The binder in this study covered a broad surface of bacterial GTP cyclohydrolase 1, the enzyme that begins folate synthesis. Helices, strands and loops of the target came together there to form a largely hydrophobic patch with charged residues around its rim. The binder, a 70-residue miniprotein, met it with two helices and a C-terminal tail. All structures and binding outcomes described here came from computation, and none was measured.

Target sequence: MDLKKIEQGIRLFLEGIGEDVQREGLQDTPRRVAEMCREIFSGIGQQPQLDIGFVDARLENDPVVIRNISFYSMCEHHLLPFFGKVHIAYVPANRKVAGFSSLVRIVETFARRPQIQERLTTQIADAILENLQPAGVLVRVEARQLCVSMRGLRKDEVVTVTEAVRGNVPAERLRAILTTNS

Starting binder: GKLIVTLDDPDGATFEIEDEEDFEAFLRFLDRRIERDGDDPKLLAEYMFAALEALAFMAKNPESFRRFFR

In silico complex, binder last:
């Protein structure tokens, strides 16, 4: 990540909208925005890795469910935030399971990019399939989007849901696993 | 941690952001300000950068990590 290039781009942006980038309120703004981008876009060009563990043979086919993984991302259409929860259900194969923190890192790696929700969902599912090779995996993303085009709607009531399923376990079974573990 | 965001707009507003609920409320407030003031490019830029600041804070403080061990 080239922070100096980002900083120059923010200066050009401010000049383009007619601001004086030398005024006291804006002198540090390009640098501060560049530092924010380091955090928000830290997933660009990163390849997430899973920490693989092994379970007892008697537990080999027991499903694994992880709910309520918070994520914070940037919509690539308008560069406005969207955020919500990721839910993951999978059926292990070959006694392999993923460490919880490494699943979170996969979500963060793909969320920390300019994104659309559908792509975020499929990238997480594909990364889990590729790295863990489960019998089946379902990834569900529920998100709220800051959307200017929805003026006059109650935005706090709109949740967009996207889902991706990979592997040989039927999607209906994975959905049941995700929703019935109460 | 806590993030304090102060806007330089004519009304002058200060927000404290500690969790996801605060973040969501702040984004809803910014959406209303963008709707009201979006024709002023200087105010629009301030609101967009404030949204980036809040997003960067939430990205640094992943509440979800602590909940995964439940």
């Amino acid at each position: 990540m080239d922070l100096k290039k980002i900083e120059q781009g923010i200066r050009l942006f401010l000049e383009g909208i007619g601001e004086d980038v030398q005024r006291e309120g804006l002198q540090d703004t390009p640098r501060r925005v560049a530092e924010m981008c380091r955090e928000i876009f830290s997933g660009i060009g990163q390849q997430p890795q899973l920490d693989i563990g092994f379970v007892d043979a008697r537990l080999e086919n027991d499903p694994v469910v992880i709910r309520n993984i918070s994520f914070y991302s940037m919509c690539e259409h308008h560069l406005l935030p969207f955020f919500g929860k990721v839910h993951i259900a999978y059926v292990p194969a070959n006694r392999k399971v993923a460490g919880f923190s490494s699943l979170v890192r996969i979500v963060e790696t793909f969320a920390r990019r300019p994104q659309i929700q559908e792509r975020l969902t499929t990238q997480i599912a594909d990364a889990i399939l590729e790295n863990l090779q489960p019998a089946g995996v379902l990834v569900r993303v529920e998100a709220r989007q800051l959307c200017v085009s929805m003026r006059g709607l109650r935005k706090d009531e709109v949740v967009t849901v996207t889902e991706a399923v990979r592997g040989n376990v039927p999607a209906e079974r994975l959905r049941a696993i995700l929703t019935t573990n109460s | 941690g806590k993030l304090i965001v102060t806007l330089d707009d004519p009304d002058g507003a200060t927000f404290e952001i500690e969790d996801e609920e605060d973040f969501e409320a702040f984004l809803r407030f910014l959406d209303r300000r963008i709707e009201r003031d979006g024709d002023d490019p200087k105010l629009l830029a301030e609101y967009m950068f404030a949204a980036l600041e809040a997003l960067a804070f939430m990205a640094k403080n992943p509440e979800s990590f602590r909940r995964f061990f439940r």

Every mutation was made in the binder. Each mutant was built from and compared with the parent, meaning the best design up to that point.

## Mutant 1: L27M+L44Y+R67E

In the starting binder, Leu27 on helix 1 rested against target Pro81, Phe83 and Leu146. Leu44 on helix 2 had no consistent partner, and Arg67 in the tail lay near another positive charge, target Lys85.

The mutant outperformed the starting design in silico and became the parent. Met27 kept target Pro81 and Phe83, Tyr44 grazed target Leu80, and Glu67 made no lasting contact. Elsewhere, binder Glu20 gained a hydrogen bond to target Ser70, and binder Glu53 a salt bridge to target Arg32. Relief of charge repulsion may have helped, but the three mutations could not be assessed separately.

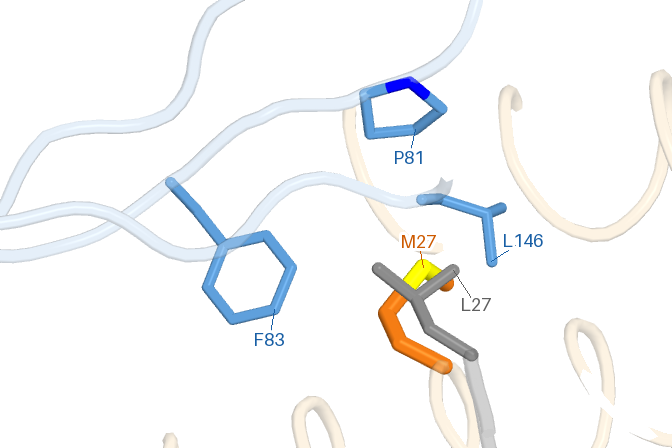
L27M beside target Pro81, Phe83 and Leu146, with the old side chain in gray, the new one in orange and target residues in blue. Here and below, any dashes link polar atoms that lie close in one sampled model; the description keeps to bonds found in a majority of the models.

## Mutant 2: M27Y+L30W+L55V+K60R

On the binder's first helix, Met27 touched target Pro81 and Phe83, while Leu30 only brushed target Leu146. On the second, Leu55 sat among target Ile40, Tyr72 and Pro81, and Lys60 lay along target Glu39.

Predicted affinity fell sharply, and the parent was kept. The mutant could not be placed reliably on the target, so there were no new contacts to interpret. Two large aromatic rings a helical turn apart may have crowded the interface, although any of the four mutations could have contributed.

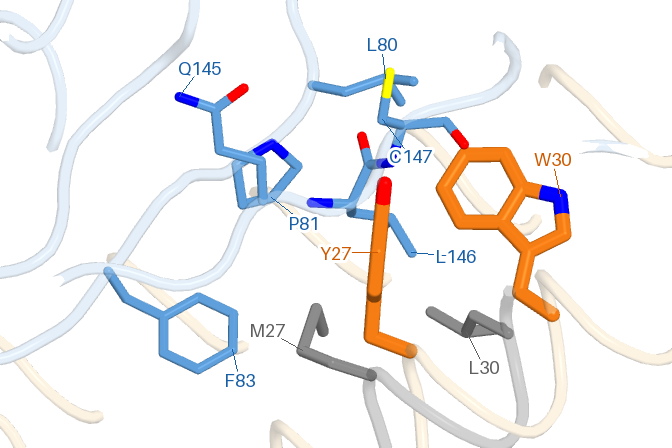
M27Y and L30W, overlaid on the parent's pose, near target Leu80, Pro81, Phe83 and Leu146.

## Mutant 3: E20Q+F49M+A51E

Binder Glu20 held a hydrogen bond to target Ser70 and a salt bridge to target Lys85. On helix 2, Phe49 nestled among target Phe13, Leu14, Thr29 and Val33, and Ala51 faced target Pro81.

This combination underperformed badly in silico and was dropped. No dependable binding mode emerged. Each mutation carried a plausible cost: glutamine cannot form a salt bridge, methionine lacks phenylalanine's broad flat face, and a glutamate pressed against proline would give up water without gaining a partner for its charge.

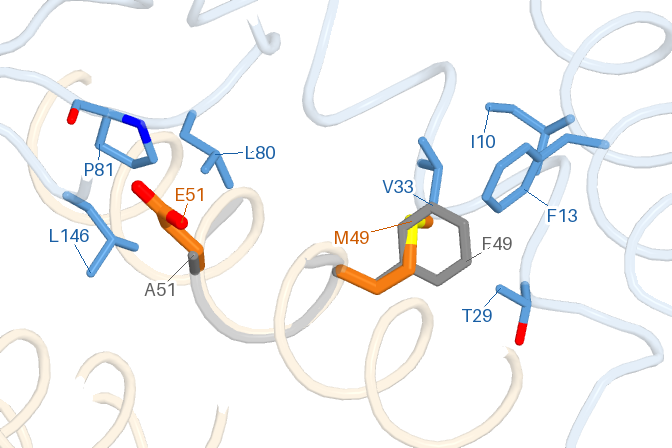
F49M and A51E, overlaid on the parent's pose, with target Phe13, Thr29, Val33 and Pro81.

## Mutant 4: M27L+L55F

Binder Met27, which contacted target Pro81 and Phe83, returned to its original leucine. Binder Leu55, between target Ile40, Tyr72 and Pro81, became phenylalanine.

The result was a steep fall in predicted affinity, leaving the parent in place. The position of the mutant on the target was uncertain. Since the starting design had accommodated Leu27, suspicion fell more on Phe55, whose rigid ring may have been too large for its site.

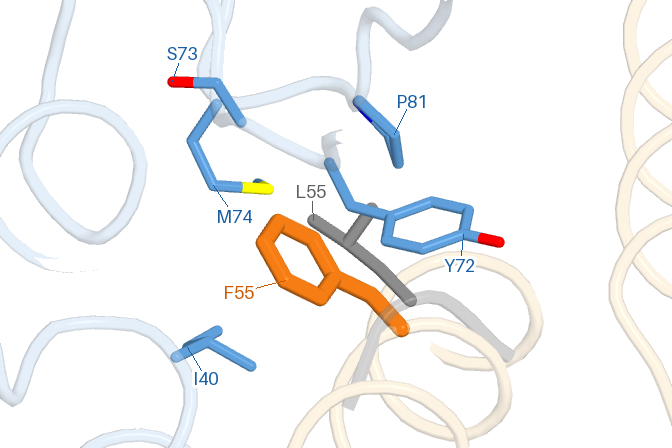
L55F with target Ile40, Tyr72, Met74 and Pro81.

## Mutant 5: I34L+L52F

Binder Ile34, on helix 1, touched target Val148. Binder Leu52, in the middle of helix 2, made steady contact only with target Ile40.

Predicted affinity rose, and both mutations were carried forward. Leu34 now met target Leu80 and Leu146, while Phe52 reached into a pocket lined by target Val33, Cys37, Ile40, Met74 and Leu79. Binder Tyr44 and Met48 settled against target Leu80, and Tyr44 hydrogen-bonded to the backbone of target His78. The binder lost the Glu53 salt bridge and a contact between its Phe68 and target Ile66. Fuller occupation of the hydrophobic pocket was a likely benefit, though Leu34 may have shared the credit.

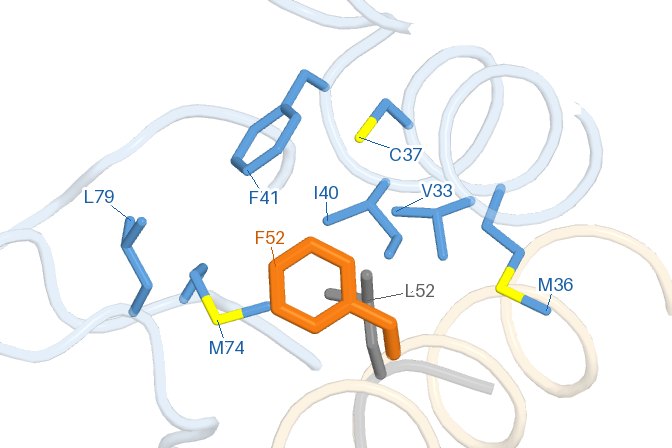
L52F among target Val33, Cys37, Ile40, Met74 and Leu79.

## Mutant 6: M27L+K42E

In this parent, binder Met27 touched target Pro81, Phe83 and Leu146. Binder Lys42, near the start of helix 2, lay against target Glu19.

The mutant underperformed the parent by a wide margin in silico and was discarded. Leu27 kept the same partners, but Glu42 put a negative charge beside target Glu19, and binder Tyr44 lost its hold on target His78 and Leu80. New polar contacts, from binder Glu20 to target Tyr72 and binder Asp31 to target Lys155, did not compensate. Charge repulsion was the most evident explanation. However, M27L had now appeared in two poor mutants, so it could not be cleared.

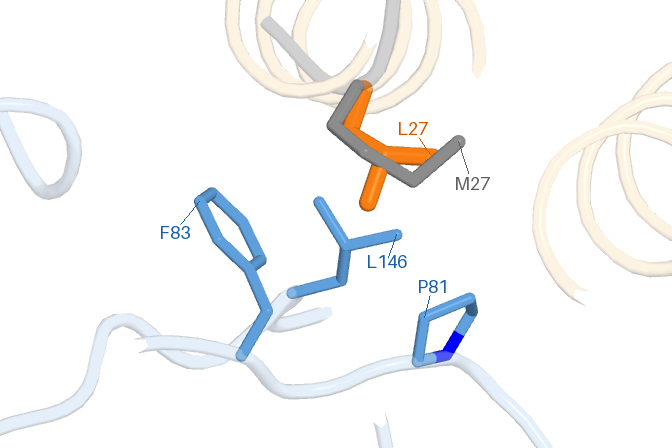
M27L next to target Pro81, Phe83 and Leu146.

## Mutant 7: A59V

Binder Ala59, near the end of helix 2, touched target Glu39 and hydrogen-bonded through its backbone to target Arg112.

With this single mutation, predicted affinity rose, and the mutant became the parent. Val59 preserved both interactions and added side-chain contact with target Arg112. Binder Leu55 also reached target Met74, although binder Tyr44 let go of target His78 and Leu80. The gain could be assigned to valine, probably because its extra methyl groups covered the nonpolar stems of the charged target side chains.

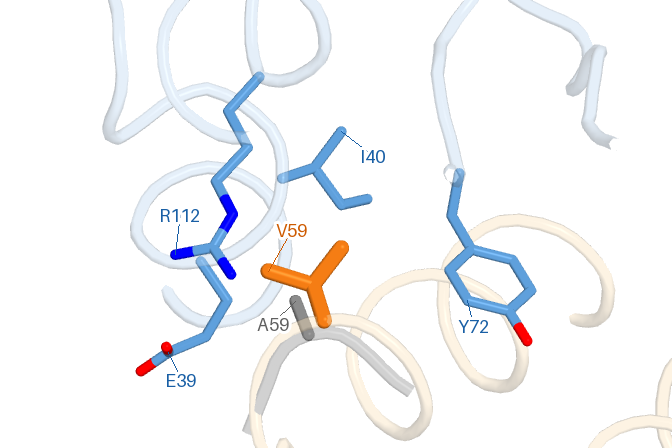
A59V with target Glu39, Ile40, Tyr72 and Arg112.

## Mutant 8: M27E+M48W+E53A

Binder Met27 leaned on target Pro81 and Phe83. On helix 2, Met48 lay between target Phe13 and Leu80, and Glu53 touched target Met36.

In silico, the mutant greatly underperformed, and none of its mutations was retained. Glu27 sat against target Pro81, Phe83 and Leu146, and Ala53 still reached target Met36. Trp48 contacted target Phe13 and Leu79 and hydrogen-bonded to the latter's backbone, while binder Phe52 lost its own contact with that leucine. Burying a carboxylate among nonpolar groups was probably costly, and tryptophan may have competed with Phe52 for space.

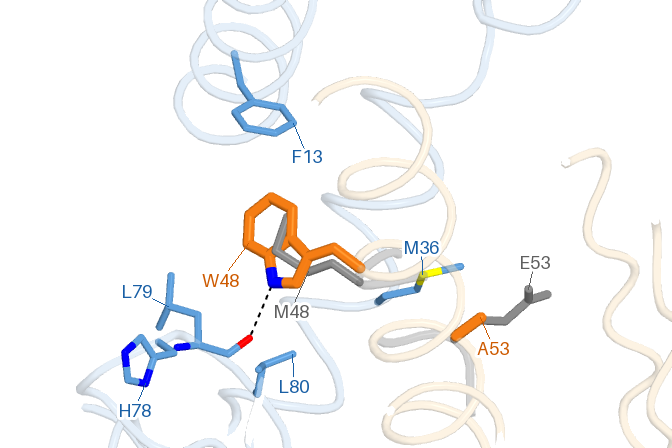
M48W and E53A with target Phe13, Met36, Leu79 and Leu80.

## Mutant 9: D31E+F49L+A51L

Binder Asp31, on helix 1, touched target Leu146 and hydrogen-bonded to target Ser149, but was close to the like-charged target Asp156. Binder Phe49 contacted target Ile10, Phe13, Leu14, Thr29 and Val33, and binder Ala51 faced target Pro81.

Predicted affinity dropped far below that of the parent, which was kept. No trustworthy complex was obtained. As in mutant 3, the ring at position 49 had been removed and position 51 enlarged, suggesting that at least one of these changes was poorly tolerated. Glu31 could not be ruled out either.

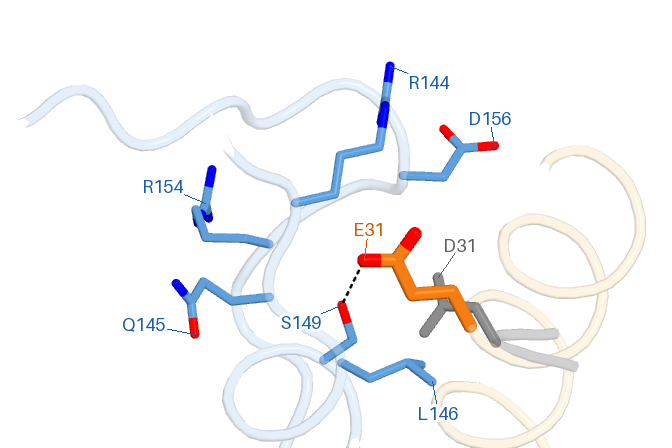
D31E near target Leu146, Ser149, Arg154 and Asp156.

## Mutant 10: D31S

Here binder Asp31 was changed alone, with its contacts to target Leu146 and Ser149 and its proximity to target Asp156 at stake.

Predicted affinity was essentially unchanged, so the parent stayed. Ser31 kept the hydrogen bond to target Ser149, removed the like-charge pairing and lost the contact with target Leu146. These effects may have cancelled, or each may have been small.

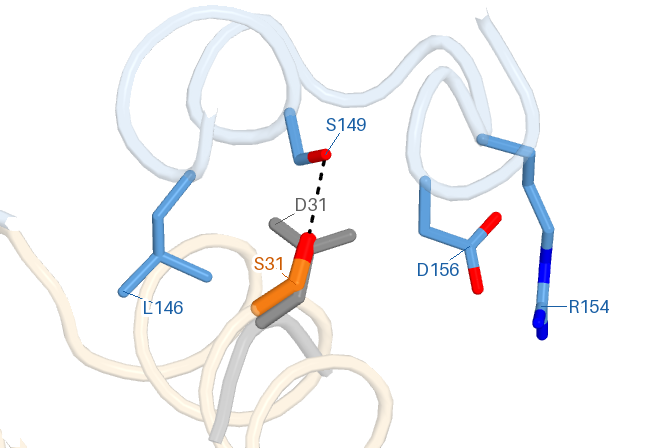
D31S with target Leu146, Ser149 and Asp156.

## Mutant 11: L55V+M58V+K60R

All three sites lay toward the end of the binder's second helix. Leu55 touched target Ile40, Tyr72, Met74 and Pro81, Met58 rested on target Tyr72, and Lys60 ran beside target Glu39.

The mutant outperformed its parent in silico and replaced it. Val55 kept its predecessor's partners except target Tyr72, while Val58 and Arg60 kept theirs. Binder Phe65 traded target Val104 for Tyr72, binder Met27 regained target Leu146, and binder Tyr44 recovered its bond to target His78. The backbone hydrogen bond from binder Val59 was lost. Smaller side chains may have let the helix seat more comfortably. L55V and K60R had also been in mutant 2, which pointed to that mutant's aromatic substitutions as its problem, although the parent had since changed.

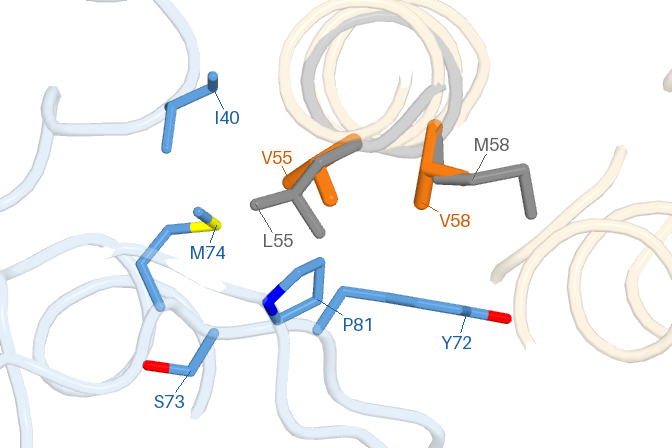
L55V and M58V with target Ile40, Tyr72, Met74 and Pro81.

## Mutant 12: A25R+F29V+D31S+A51G

Binder Ala25 and Phe29, on helix 1, had no persistent target contacts. Binder Asp31 hydrogen-bonded to target Ser149, and binder Ala51 lay against target Pro81.

A rise in predicted affinity made this mutant the parent. Arg25 and Val29 still had no steady partners, Ser31 kept the hydrogen bond, and Gly51 only skimmed target Pro81. Elsewhere, binder Leu30 engaged target Leu146, binder Met48 reached target Leu79, and binder Arg32 formed a salt bridge with target Asp156. Binder Ala56 lost target Ile40. Contacts at the mutated sites did not explain the gain, and D31S alone had been neutral earlier. The helices may have shifted slightly, perhaps helped by the room that glycine left.

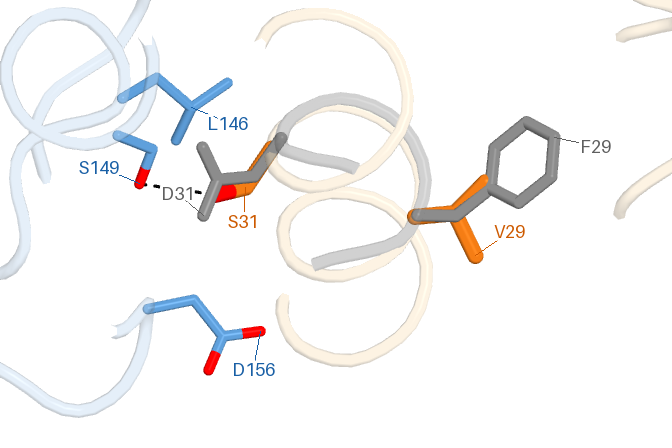
D31S and F29V, shown with target Leu146, Ser149 and Asp156.

## Mutant 13: E35S

Binder Glu35, on helix 1, made only glancing contact with target Ser149, Met150, Gly152, Leu153 and Arg154.

The mutant performed about as well as the parent in silico and was not adopted. Ser35 still brushed target Ser149 and Gly152. This peripheral position apparently contributed little with either side chain.

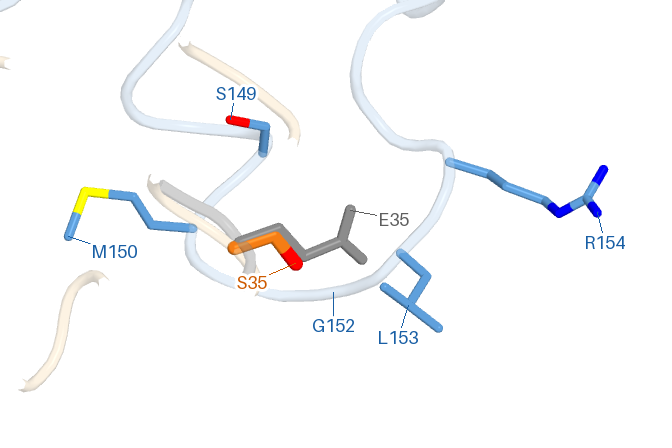
E35S near target Ser149, Met150, Gly152, Leu153 and Arg154.

## Mutant 14: E20K+L34K+F52I

Binder Glu20 bonded to target Ser70 and Lys85, and binder Leu34 lay against target Leu80 and Met150. Binder Phe52 occupied the pocket formed by target Val33, Met36, Cys37, Ile40, Met74 and Leu79.

Predicted affinity fell steeply, and the parent stood. The mutant found no convincing position on the target. Lys20 would have faced another lysine, Lys34 would have brought charge to a greasy patch, and Ile52 would probably have underfilled the pocket. Which mattered most was unresolved.

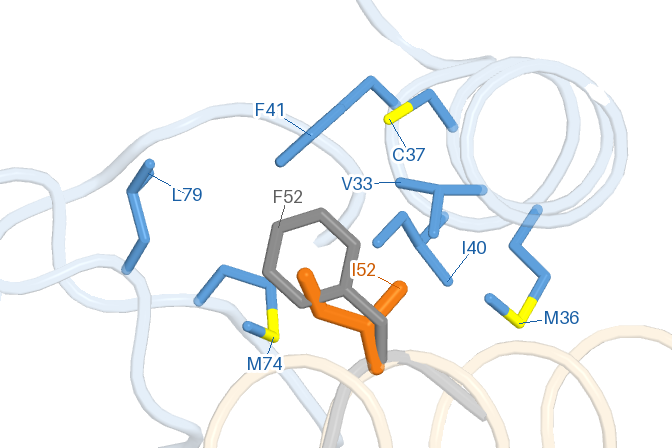
F52I, overlaid on the parent's pose, among target Val33, Cys37, Ile40, Met74 and Leu79.

## Mutant 15: S31A+F52W+F68G

Binder Ser31 hydrogen-bonded to target Ser149, and binder Phe52 sat in its hydrophobic pocket. In the binder's tail, Phe68 touched target Ile66, Ile69, Phe100 and Val104.

Predicted affinity held roughly level, and the parent was retained. Ala31 lost the hydrogen bond, and Gly68 merely grazed target Arg67, Asn68 and Ile69. Trp52 kept most of the pocket contacts, reached target Phe41 and hydrogen-bonded to the backbone of target Leu79. Among other shifts, binder Asp8 gained a salt bridge to target Arg23, and binder Glu24 lost target Phe83. The pocket evidently had room for tryptophan, but a gain there could have masked losses at the other two sites.

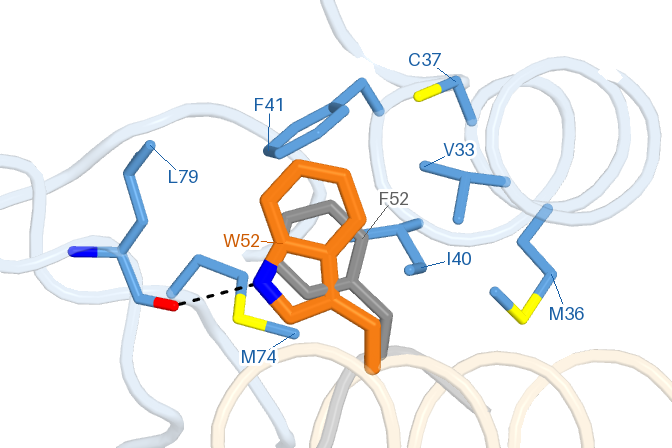
F52W among target Val33, Cys37, Ile40, Phe41, Met74 and Leu79.

## The final design

The best design overall was mutant 12, which accumulated the mutations of mutants 1, 5, 7, 11 and 12. It far outperformed the starting binder in silico, and its interface was predicted with confidence.

Final binder: GKLIVTLDDPDGATFEIEDEEDFERFMRVLSRRLERDGDDPKLYAEYMFAGFEAVAFVVRNPESFREFFR

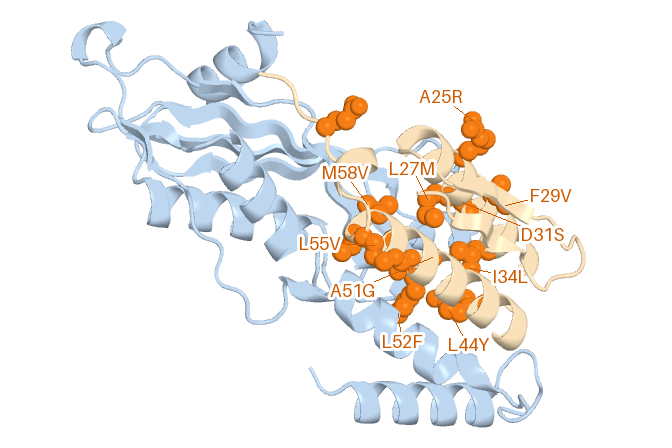
The final complex, with the target in pale blue, the binder in pale orange and the side chains that differ from the start as orange spheres.

## What the target wanted

The predictions favored a hydrophobic core carried by the binder's second helix. They supported an aromatic ring at position 52, in the pocket around target Val33, Ile40, Met74 and Leu79, and retention of Phe49 against target Phe13 and Val33. Nearby, compact residues did well: glycine or alanine at 51, and valine at 55, 58 and 59. Only Val59 was shown to help on its own.

On the binder's first helix, the favored designs placed nonpolar Met27 against target Pro81 and Phe83, and Leu34 against target Leu80, which binder Tyr44 and Met48 also covered. At the rim they matched charges, with binder Glu20 opposite target Lys85, Lys42 near target Glu19, and Arg60 beside target Glu39. Binder positions 31 and 35 accepted serine with little predicted effect.

The features to avoid, all inferred from mutants with several changes, were charges at binder positions 27, 34 and 51, like-charge pairs at the rim, loss of the rings at 49 and 52, and added bulk at 27, 30, 48, 51 or 55.